Engineer: What is the target, and where does the binder sit?

Analyst: It is a Lactobacillaceae protein with a ribosomal eL8/eL30/eS12/Gadd45 domain. The binder, a nanobody, sits on a mostly helical site where hydrophobic side chains lie among polar and positively charged ones. Every structure and outcome here is computed rather than measured.

Engineer: The target sequence is MTPEQQLLNLLGLAQRAGQLVTGEPMVLAAIKAGNIRFLWVANDMGASSKKKLTDKASFYHVPVSTAFNVAELSQATGRQRSALGVSNAGFAKKMQTLLDKMK

The starting nanobody is EVQLVESGGGLVQPGGSLRLSCAASGFTFEEYQMSWVRQAPGKGLEWVADIWLDGELIYYVDSVKGRFTISRDNAKKSLYLQMNSLRAEDTAVYYCARTVVYSAGGPYFDHRGQGTLVTVSS

The two are predicted to dock like this:
């Protein structure tokens, strides 16, 4: 199983475990509150929303990945999603480890 | 060939305990997310517990939280479910499943065992 597929599966598990914050307003608020450990932003997300999310994450020192598109994030989590805030440090750590293997 | 063999089911009284085991063969066990899935009489499949490749990330359905503990031993290629404080509604056939998570309608398994029957009755 490739690191990409393992990462998508880990997103699915994080969703089932209630460790993802979804919805742009909720994600932005959670970043500001210090409750996001890692941020997923779809690489085909609208430019305005993508910039808003990535700027907020940068300001609050939240790591960001754009490795997946809306279709992939939506399939992995079972709902239409363009941005996902990971609220759990254990999940975030393993996501970063898998991302490091994708290069 | 992928094989999953469950054991440890039986008849217990409410409040009792059982430990289910699953022996895996024919694949690299430690590379797969695993699950326990159950089917009560006349009902569909219910995802009971999921465990990540390394055993460190776990999900439970709310109805079993605090009573059931999923674990795995990658060296022995085995998956376990410790079931405590059993209730009549836990009566089901329990399956060990190799899970691939994907969209809409929930997780998907590509292989499961034949199941082990757990009956909780007075």
């Amino acid at each position: 199983m490739t690191p990409e597929q393992q990462l998508l599966n880990l997103l699915g598990l994080a969703q089932r475990a209630g460790q993802l914050v979804t919805g742009e307003p909720m994600v932005l608020a959670a970043i500001k509150a210090g409750n996001i450990r890692f941020l997923w932003v779809a690489n085909d997300m609208g430019a305005s929303s993508k910039k808003k999310l990535t700027d907020k994450a940068s300001f609050y020192h939240v790591p960001v990945s754009t490795a997946f598109n809306v279709a992939e994030l939506s399939q992995a989590t079972g709902r239409q999603r363009s941005a996902l805030g990971v609220s759990n440090a254990g999940f975030a750590k393993k996501m970063q480890t898998l991302l490091d293997k994708m290069k | 060939e992928v094989q999953l063999v469950e054991s440890g089911g039986g008849l217990v009284q409410p409040g009792g305990s059982l430990r289910l085991s699953c022996a895996a063969s024919g694949f690299t066990f430690e590379e797969y997310q695993m699950s326990w899935v159950r089917q009560a009489p006349g009902k569909g499949l219910e995802w009971v517990a999921d465990i990540w490749l390394d055993g460190e990330l776990i999900y439970y359905v709310d109805s079993v939280k605090g009573r059931f503990t999923i674990s795995r031993d990658n060296a022995k290629k085995s998956l376990y479910l410790q079931m405590n404080s059993l209730r009549a509604e836990d009566t089901a056939v329990y399956y060990c499943a190799r899970t691939v998570v994907y969209s809409a309608g929930g997780p998907y398994f590509d292989h499961r065992g034949q199941g082990t029957l757990v009956t909780v009755s007075s």

Analyst: Numbering runs sequentially along each chain, with no antibody scheme. At the start, the binder's CDR2 loop makes most of the contacts: Trp52 lies against target residues including Leu10 and Leu13, Asp50 forms a salt bridge with target Arg16, and Asp54 and Glu56 pair with target Lys94.

Engineer: Take isoleucine in place of Phe109, a CDR3 residue with no lasting target contact. How does that change predicted affinity?

Analyst: It probably leaves it unchanged. Isoleucine makes no lasting contact either, which may explain why, although the backbone of binder Val101 gains a hydrogen bond to target Asn9. The swap is not kept.

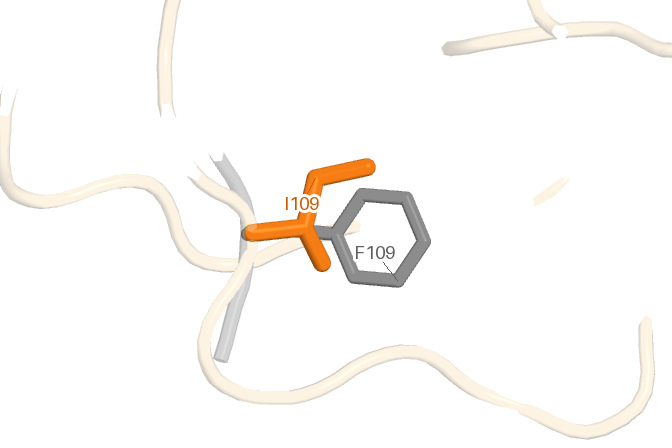
Isoleucine (orange) in place of Phe109 (gray), with no target residue, blue in these close-ups, near enough to draw. Here and below, any dashes link polar atoms that lie close in one sampled model; a bond that most other predictions lack is treated as absent in the text.

Engineer: Next is tyrosine in place of Leu53 in CDR2, which grazes target Gln6. Suppose I claim this mutant is predicted to bind better. Do you agree?

Analyst: I disagree; it is predicted to bind far worse and is dropped. No reliable pose emerges, so crowding by the larger ring is only a guess.

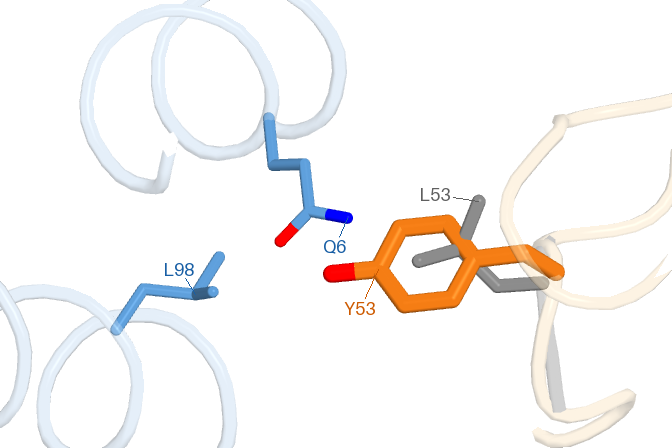
Tyrosine in place of Leu53, overlaid on the earlier pose beside target Gln6 and Leu98.

Engineer: Consider tyrosine in place of Leu57 in CDR2 and isoleucine in place of Thr99 in CDR3. The leucine rests on target Phe91 and Lys94, while the threonine has no stable contact. Which way, if any, does binding move?

Analyst: Upward, in the prediction, making this the best design so far. Tyr57 keeps those contacts, reaches target Leu10 and Leu13, and hydrogen-bonds to the Phe91 backbone. Ile99 only brushes target Met1. Fuller coverage of the hydrophobic patch is a plausible reason, but the swaps come together and neighboring contacts also shift.

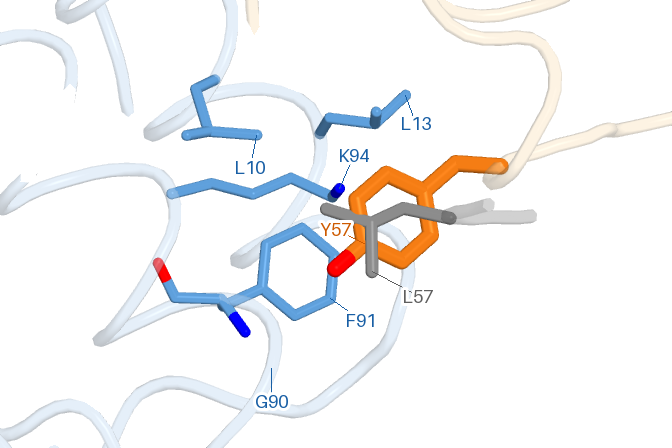
Tyrosine in place of Leu57, with target Leu10, Leu13, Gly90, Phe91 and Lys94.

Engineer: Would serine in place of Glu31 in CDR1, with histidine in place of Leu53, disrupt binding? Both now touch target Gln6, the glutamate through a backbone hydrogen bond and the leucine through packing.

Analyst: Yes, predicted binding is badly disrupted, and neither swap stays. Histidine may suit the leucine's spot poorly, but there is no dependable pose to show which swap matters.

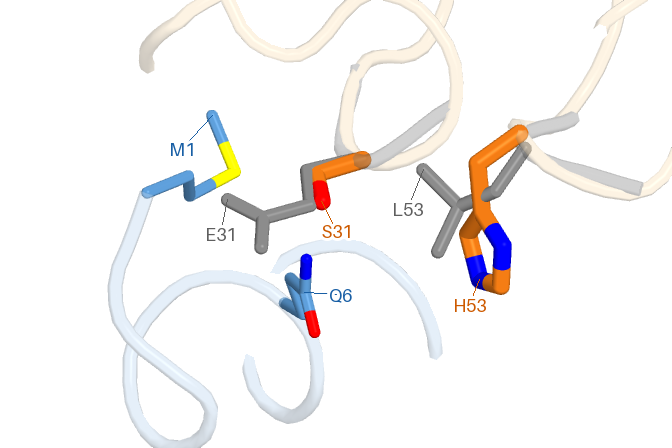
Serine in place of Glu31 and histidine in place of Leu53, overlaid on the earlier pose near target Met1 and Gln6.

Engineer: Now asparagine in place of Tyr32, valine in place of Leu53 and arginine in place of Tyr57. Tyr32, in CDR1, lies against target Met1 and bonds to its backbone; the others touch Gln6 and the hydrophobic patch. Is affinity better than in the best design so far?

Analyst: No, predicted affinity is far poorer, and the mutant is set aside. Its placement is uncertain. A charge on the hydrophobic patch could be costly, as could shrinking the other two side chains.

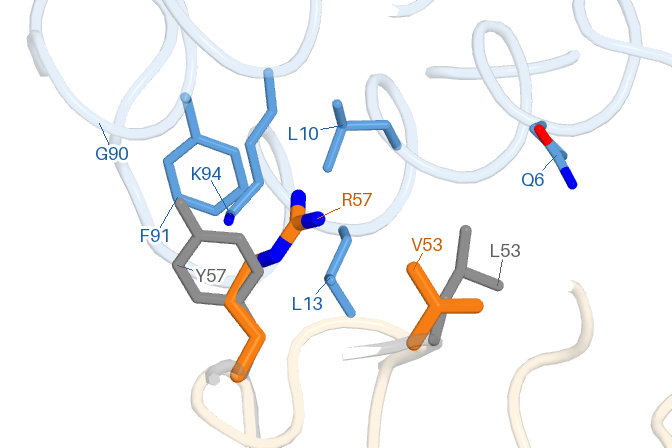
Arginine in place of Tyr57 and valine in place of Leu53, overlaid on the earlier pose near target Gln6, Leu10, Phe91 and Lys94.

Engineer: What is the predicted effect of asparagine in place of Tyr57, on that patch, with leucine in place of Ile99, which brushes target Met1?

Analyst: Negative. The drop is large, no convincing pose appears, and both swaps are discarded. A small polar residue probably covers the patch poorly, though the leucine may contribute.

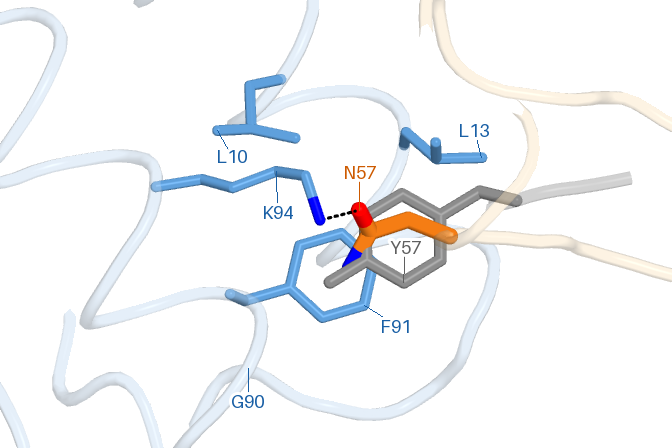
Asparagine in place of Tyr57, with target Leu10, Leu13, Gly90, Phe91 and Lys94.

Engineer: In CDR3, take tryptophan in place of Tyr102 and asparagine in place of Ser103. The tyrosine lies against target Asn9, Gly12, Leu13 and Arg16, with hydrogen bonds to Asn9 and Arg16. The serine touches target Ala76. How does affinity change?

Analyst: It is predicted to fall sharply, so neither is kept. The tyrosine's close fit against the helix may leave no room for tryptophan, but no trustworthy pose confirms that or clears the asparagine.

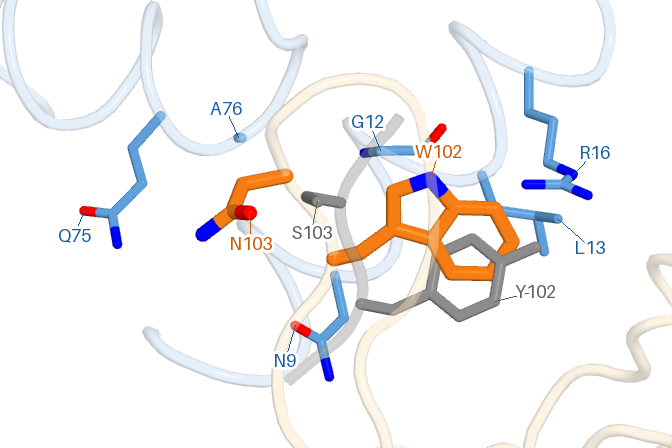
Tryptophan in place of Tyr102 and asparagine in place of Ser103, with target Asn9, Gly12, Leu13, Arg16, Gln75 and Ala76.

Engineer: Next come histidine in place of Tyr57, arginine in place of Tyr59 and valine in place of Ile99. Tyr59, in CDR2, rests on target Leu13 and Ala17; the others meet the patch and Met1 as before. The claim is better binding. Agree or disagree?

Analyst: Disagree; computed binding is far worse, and the mutant is dropped. It has no settled pose. Lost hydrophobic packing, or an arginine near the target's own Arg16, could be responsible.

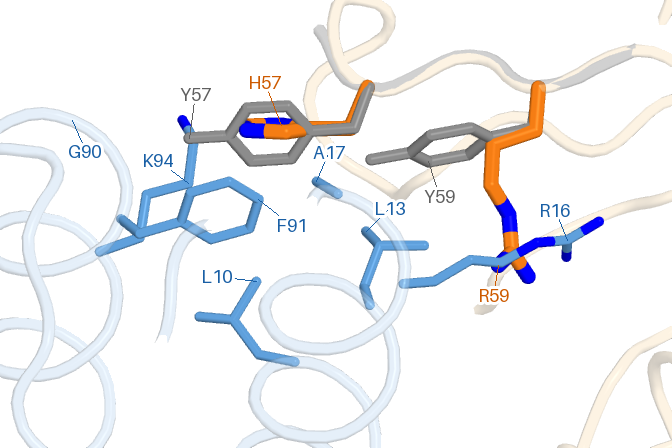
Histidine in place of Tyr57 and arginine in place of Tyr59, overlaid on the earlier pose near target Leu13, Arg16, Ala17 and Phe91.

Engineer: Consider glycine in place of Gln33 in CDR1 and glutamate in place of Gly106 in CDR3. The glutamine skims target Asn9 and Leu13, and Gly106 has no persistent contact. In what direction, if any, does binding go?

Analyst: Steeply downward, by prediction, so both are left behind. With no reliable pose, the cause is open: glycine might loosen CDR1, or the added charge might be poorly placed.

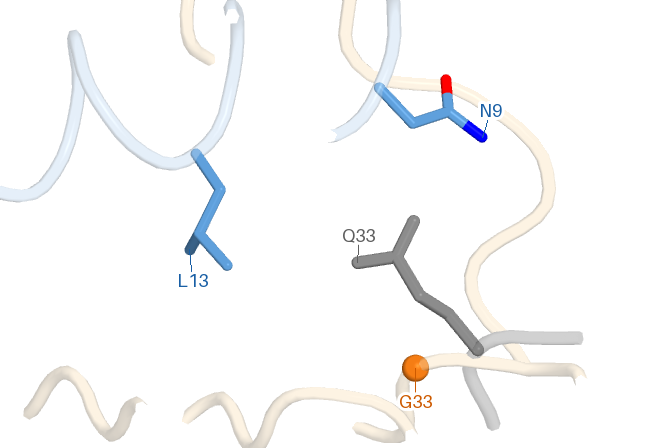
Glycine in place of Gln33, with target Asn9 and Leu13.

Engineer: Would phenylalanine in place of Tyr57, alone, disrupt binding? The tyrosine covers the patch and bonds to the backbone of target Phe91.

Analyst: Yes, predicted binding weakens, so tyrosine stays. Phenylalanine still covers the patch and adds target Gly90, but the hydrogen bond is gone. That probably matters, although binder Glu31, Glu56 and Tyr59 also lose contacts.

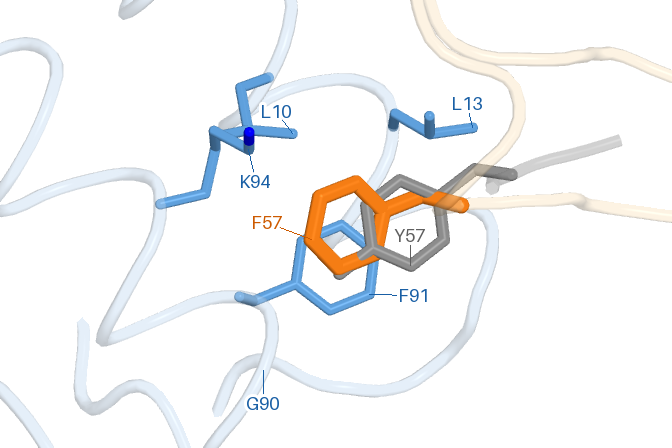
Phenylalanine in place of Tyr57, with target Leu10, Leu13, Gly90, Phe91 and Lys94.

Engineer: Now combine phenylalanine in place of Tyr57 with two CDR3 swaps, lysine in place of Val101 and threonine in place of Ala104. The valine grazes target Gln5 and Asn9. The alanine touches target Gln15 and Thr77 and bonds backbone to backbone with Ala76. Does this beat the best design so far?

Analyst: Yes, predicted affinity is better, and all three swaps carry forward. Phe57 makes the same contacts as in the previous mutant, Lys101 lightly touches target Gln5, Asn9 and Gln75, and Thr104 rests on Gly78. Since phenylalanine alone is unfavorable, the gain appears to come from one or both CDR3 swaps. Their sparse contacts don't explain it.

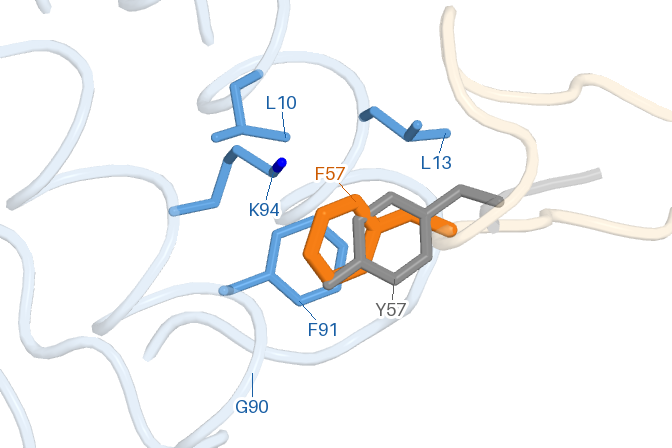
Phenylalanine in place of Tyr57 in this mutant, with target Leu10, Leu13, Gly90, Phe91 and Lys94.

Engineer: What is the predicted effect, of asparagine in place of Phe57, on the patch, and glutamate in place of Lys101, with those light contacts?

Analyst: Negative. The loss is large, and neither stays. Asn57 touches target Phe91 and hydrogen-bonds to Lys94, but lets go of Leu10, Leu13 and Gly90. Glu101 no longer reaches target Gln75, and binder Thr104 leaves Gly78. The new bond probably cannot replace the hydrophobic coverage, though the charge reversal may also hurt.

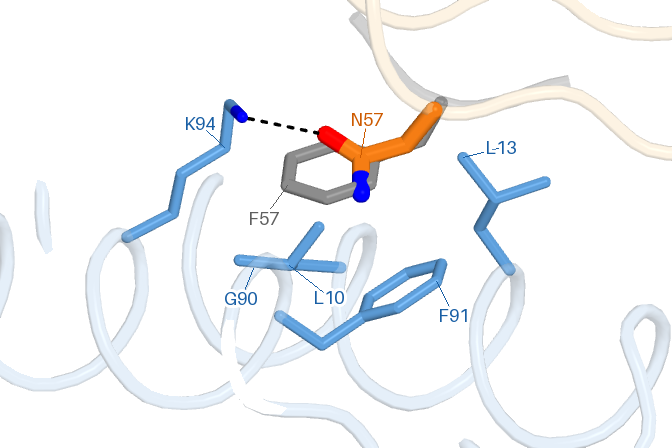
Asparagine in place of Phe57, with target Leu10, Leu13, Gly90, Phe91 and Lys94.

Engineer: Take tyrosine in place of Glu31, serine in place of Trp52 and proline in place of Phe57. The glutamate skims target Met1, the tryptophan spans Gln6, Asn9, Leu10 and Leu13, and the phenylalanine covers the patch. How does affinity change?

Analyst: It is expected to drop greatly, and the mutant is discarded. No credible pose remains. Removing two large rings likely strips the hydrophobic center of the interface, and proline may distort the backbone.

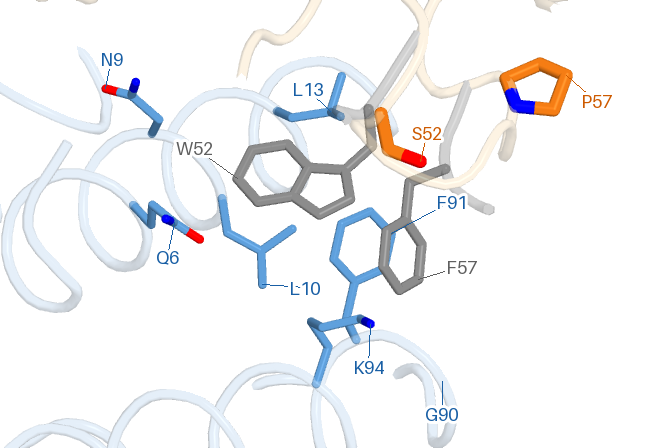
Serine in place of Trp52 and proline in place of Phe57, overlaid on the earlier pose near target Gln6, Asn9, Leu10, Leu13 and Phe91.

Engineer: Next is glutamine in place of Gly106, which still has no lasting contact. If I claim it binds better, do you agree?

Analyst: I agree, as a prediction, and it becomes the best design so far. Gln106 hydrogen-bonds to target Arg16. Binder Thr104 leaves Gly78, and both it and Gly105 form backbone hydrogen bonds with target Gln75. The glutamine plausibly anchors the loop. Glutamate here came with another swap in an earlier design, so the two don't compare cleanly.

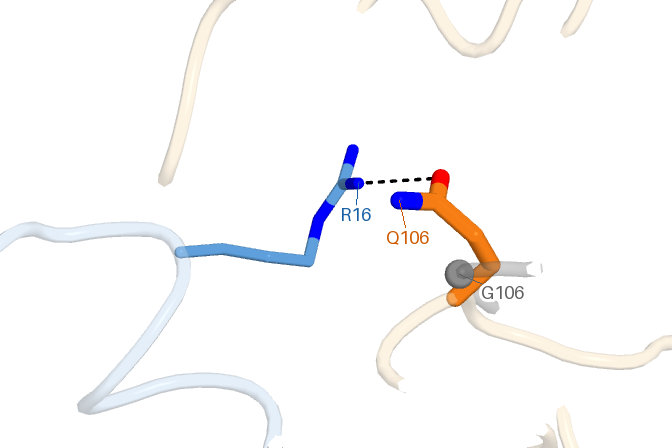
Glutamine in place of Gly106, with target Arg16.

Engineer: Consider proline in place of Asp54, phenylalanine in place of Tyr102 and valine in place of Pro107. The aspartate pairs with target Lys94, the tyrosine lies on Asn9, Gly12, Leu13, Arg16 and Ala76, and Pro107 in CDR3 rests on Arg16. Which way, if any, does binding move?

Analyst: Far downward in the prediction, so none is kept. The pose is unresolved. Losing a salt bridge, losing a hydroxyl and altering backbone rigidity in two loops are all candidates.

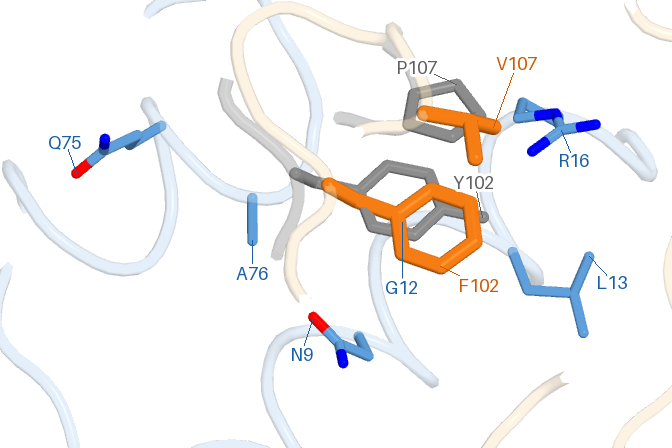
Phenylalanine in place of Tyr102 and valine in place of Pro107, with target Asn9, Gly12, Leu13, Arg16, Gln75 and Ala76.

Engineer: Would asparagine in place of Tyr32, with leucine in place of Gly105, disrupt binding? The tyrosine leans on target Met1, and the CDR3 glycine bonds to the backbone of target Gln75.

Analyst: Yes, modelled binding suffers greatly, and both are dropped. Asn32 only grazes Met1. Leu105 reaches target Gly78, but both backbone bonds to Gln75 vanish and binder Tyr102 leaves Ala76. The loop may need glycine there, though the thinner Met1 contact could matter too.

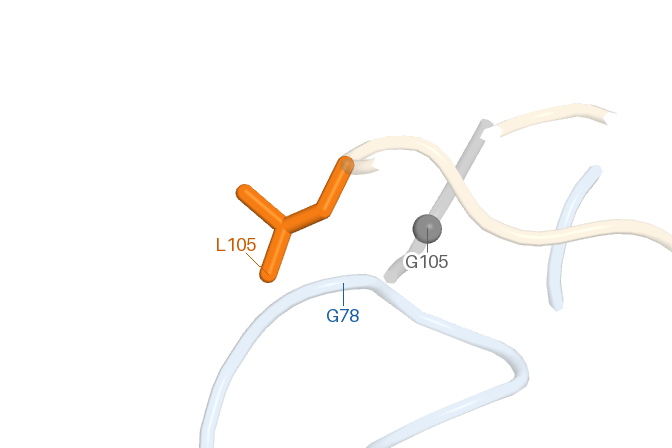
Leucine in place of Gly105 near target Gly78, with the earlier binder overlaid on the new pose.

Engineer: Does leucine in place of Phe57, which now touches target Leu10, Gly90, Phe91 and Lys94, give better affinity than the best design so far?

Analyst: No, predicted affinity is about equal, so phenylalanine stays. Leucine loses Leu10 but keeps the rest, while binder Trp52 and Asp54 settle against target Lys94 and binder Glu31 regains its bond to Gln6. Those gains may compensate, and a ring seems dispensable here.

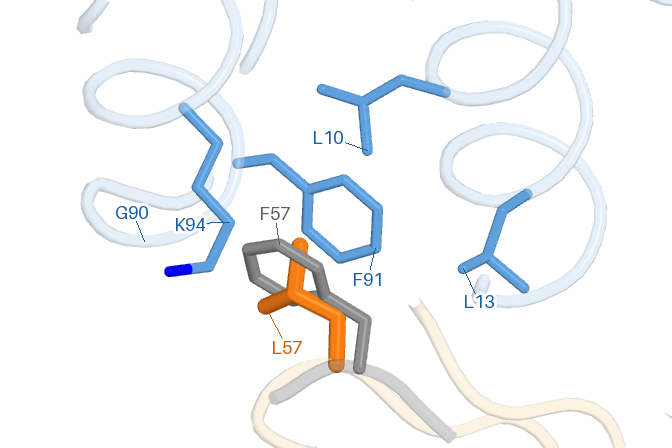
Leucine in place of Phe57, with target Leu10, Leu13, Gly90, Phe91 and Lys94.

Engineer: Which design is best overall?

Analyst: The one carrying Phe57, Ile99, Lys101, Thr104 and Gln106. It is predicted to bind far better than the start, with a confidently modelled interface. Its sequence is EVQLVESGGGLVQPGGSLRLSCAASGFTFEEYQMSWVRQAPGKGLEWVADIWLDGEFIYYVDSVKGRFTISRDNAKKSLYLQMNSLRAEDTAVYYCARIVKYSTGQPYFDHRGQGTLVTVSS

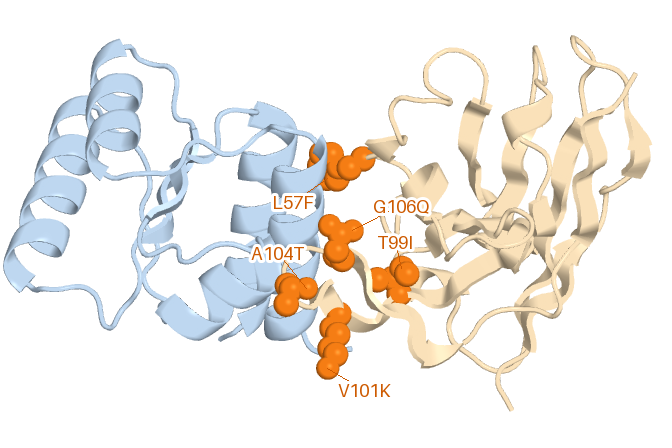
The final complex, with the target pale blue, the binder pale orange and side chains that differ from the start as orange spheres.

Engineer: What does this target want from a binder?

Analyst: The predictions favor hydrophobic coverage of target Leu10, Leu13 and Phe91 by binder Trp52 and a sizable residue at 57. Tyrosine beats phenylalanine there in one design, and leucine matches phenylalanine in another. Around that center, they favor partners for the target's positive charges: binder Asp50 and Gln106 for Arg16, and Asp54 and Glu56 for Lys94, with binder Tyr59 and Pro107 also lying against Arg16. In CDR3, the favored design fits Tyr102 against the helix and makes backbone hydrogen bonds from Val100 to target Asn9 and from Thr104 and Gly105 to Gln75. Binder Tyr32 and Leu53 cover target Met1 and Gln6.

The predictions argue directly against tyrosine at binder position 53. Less certainly, because those swaps come in groups, they disfavor small polar or charged residues at 57, shrinking Tyr32 or Trp52, replacing Tyr102 and adding bulk at 105.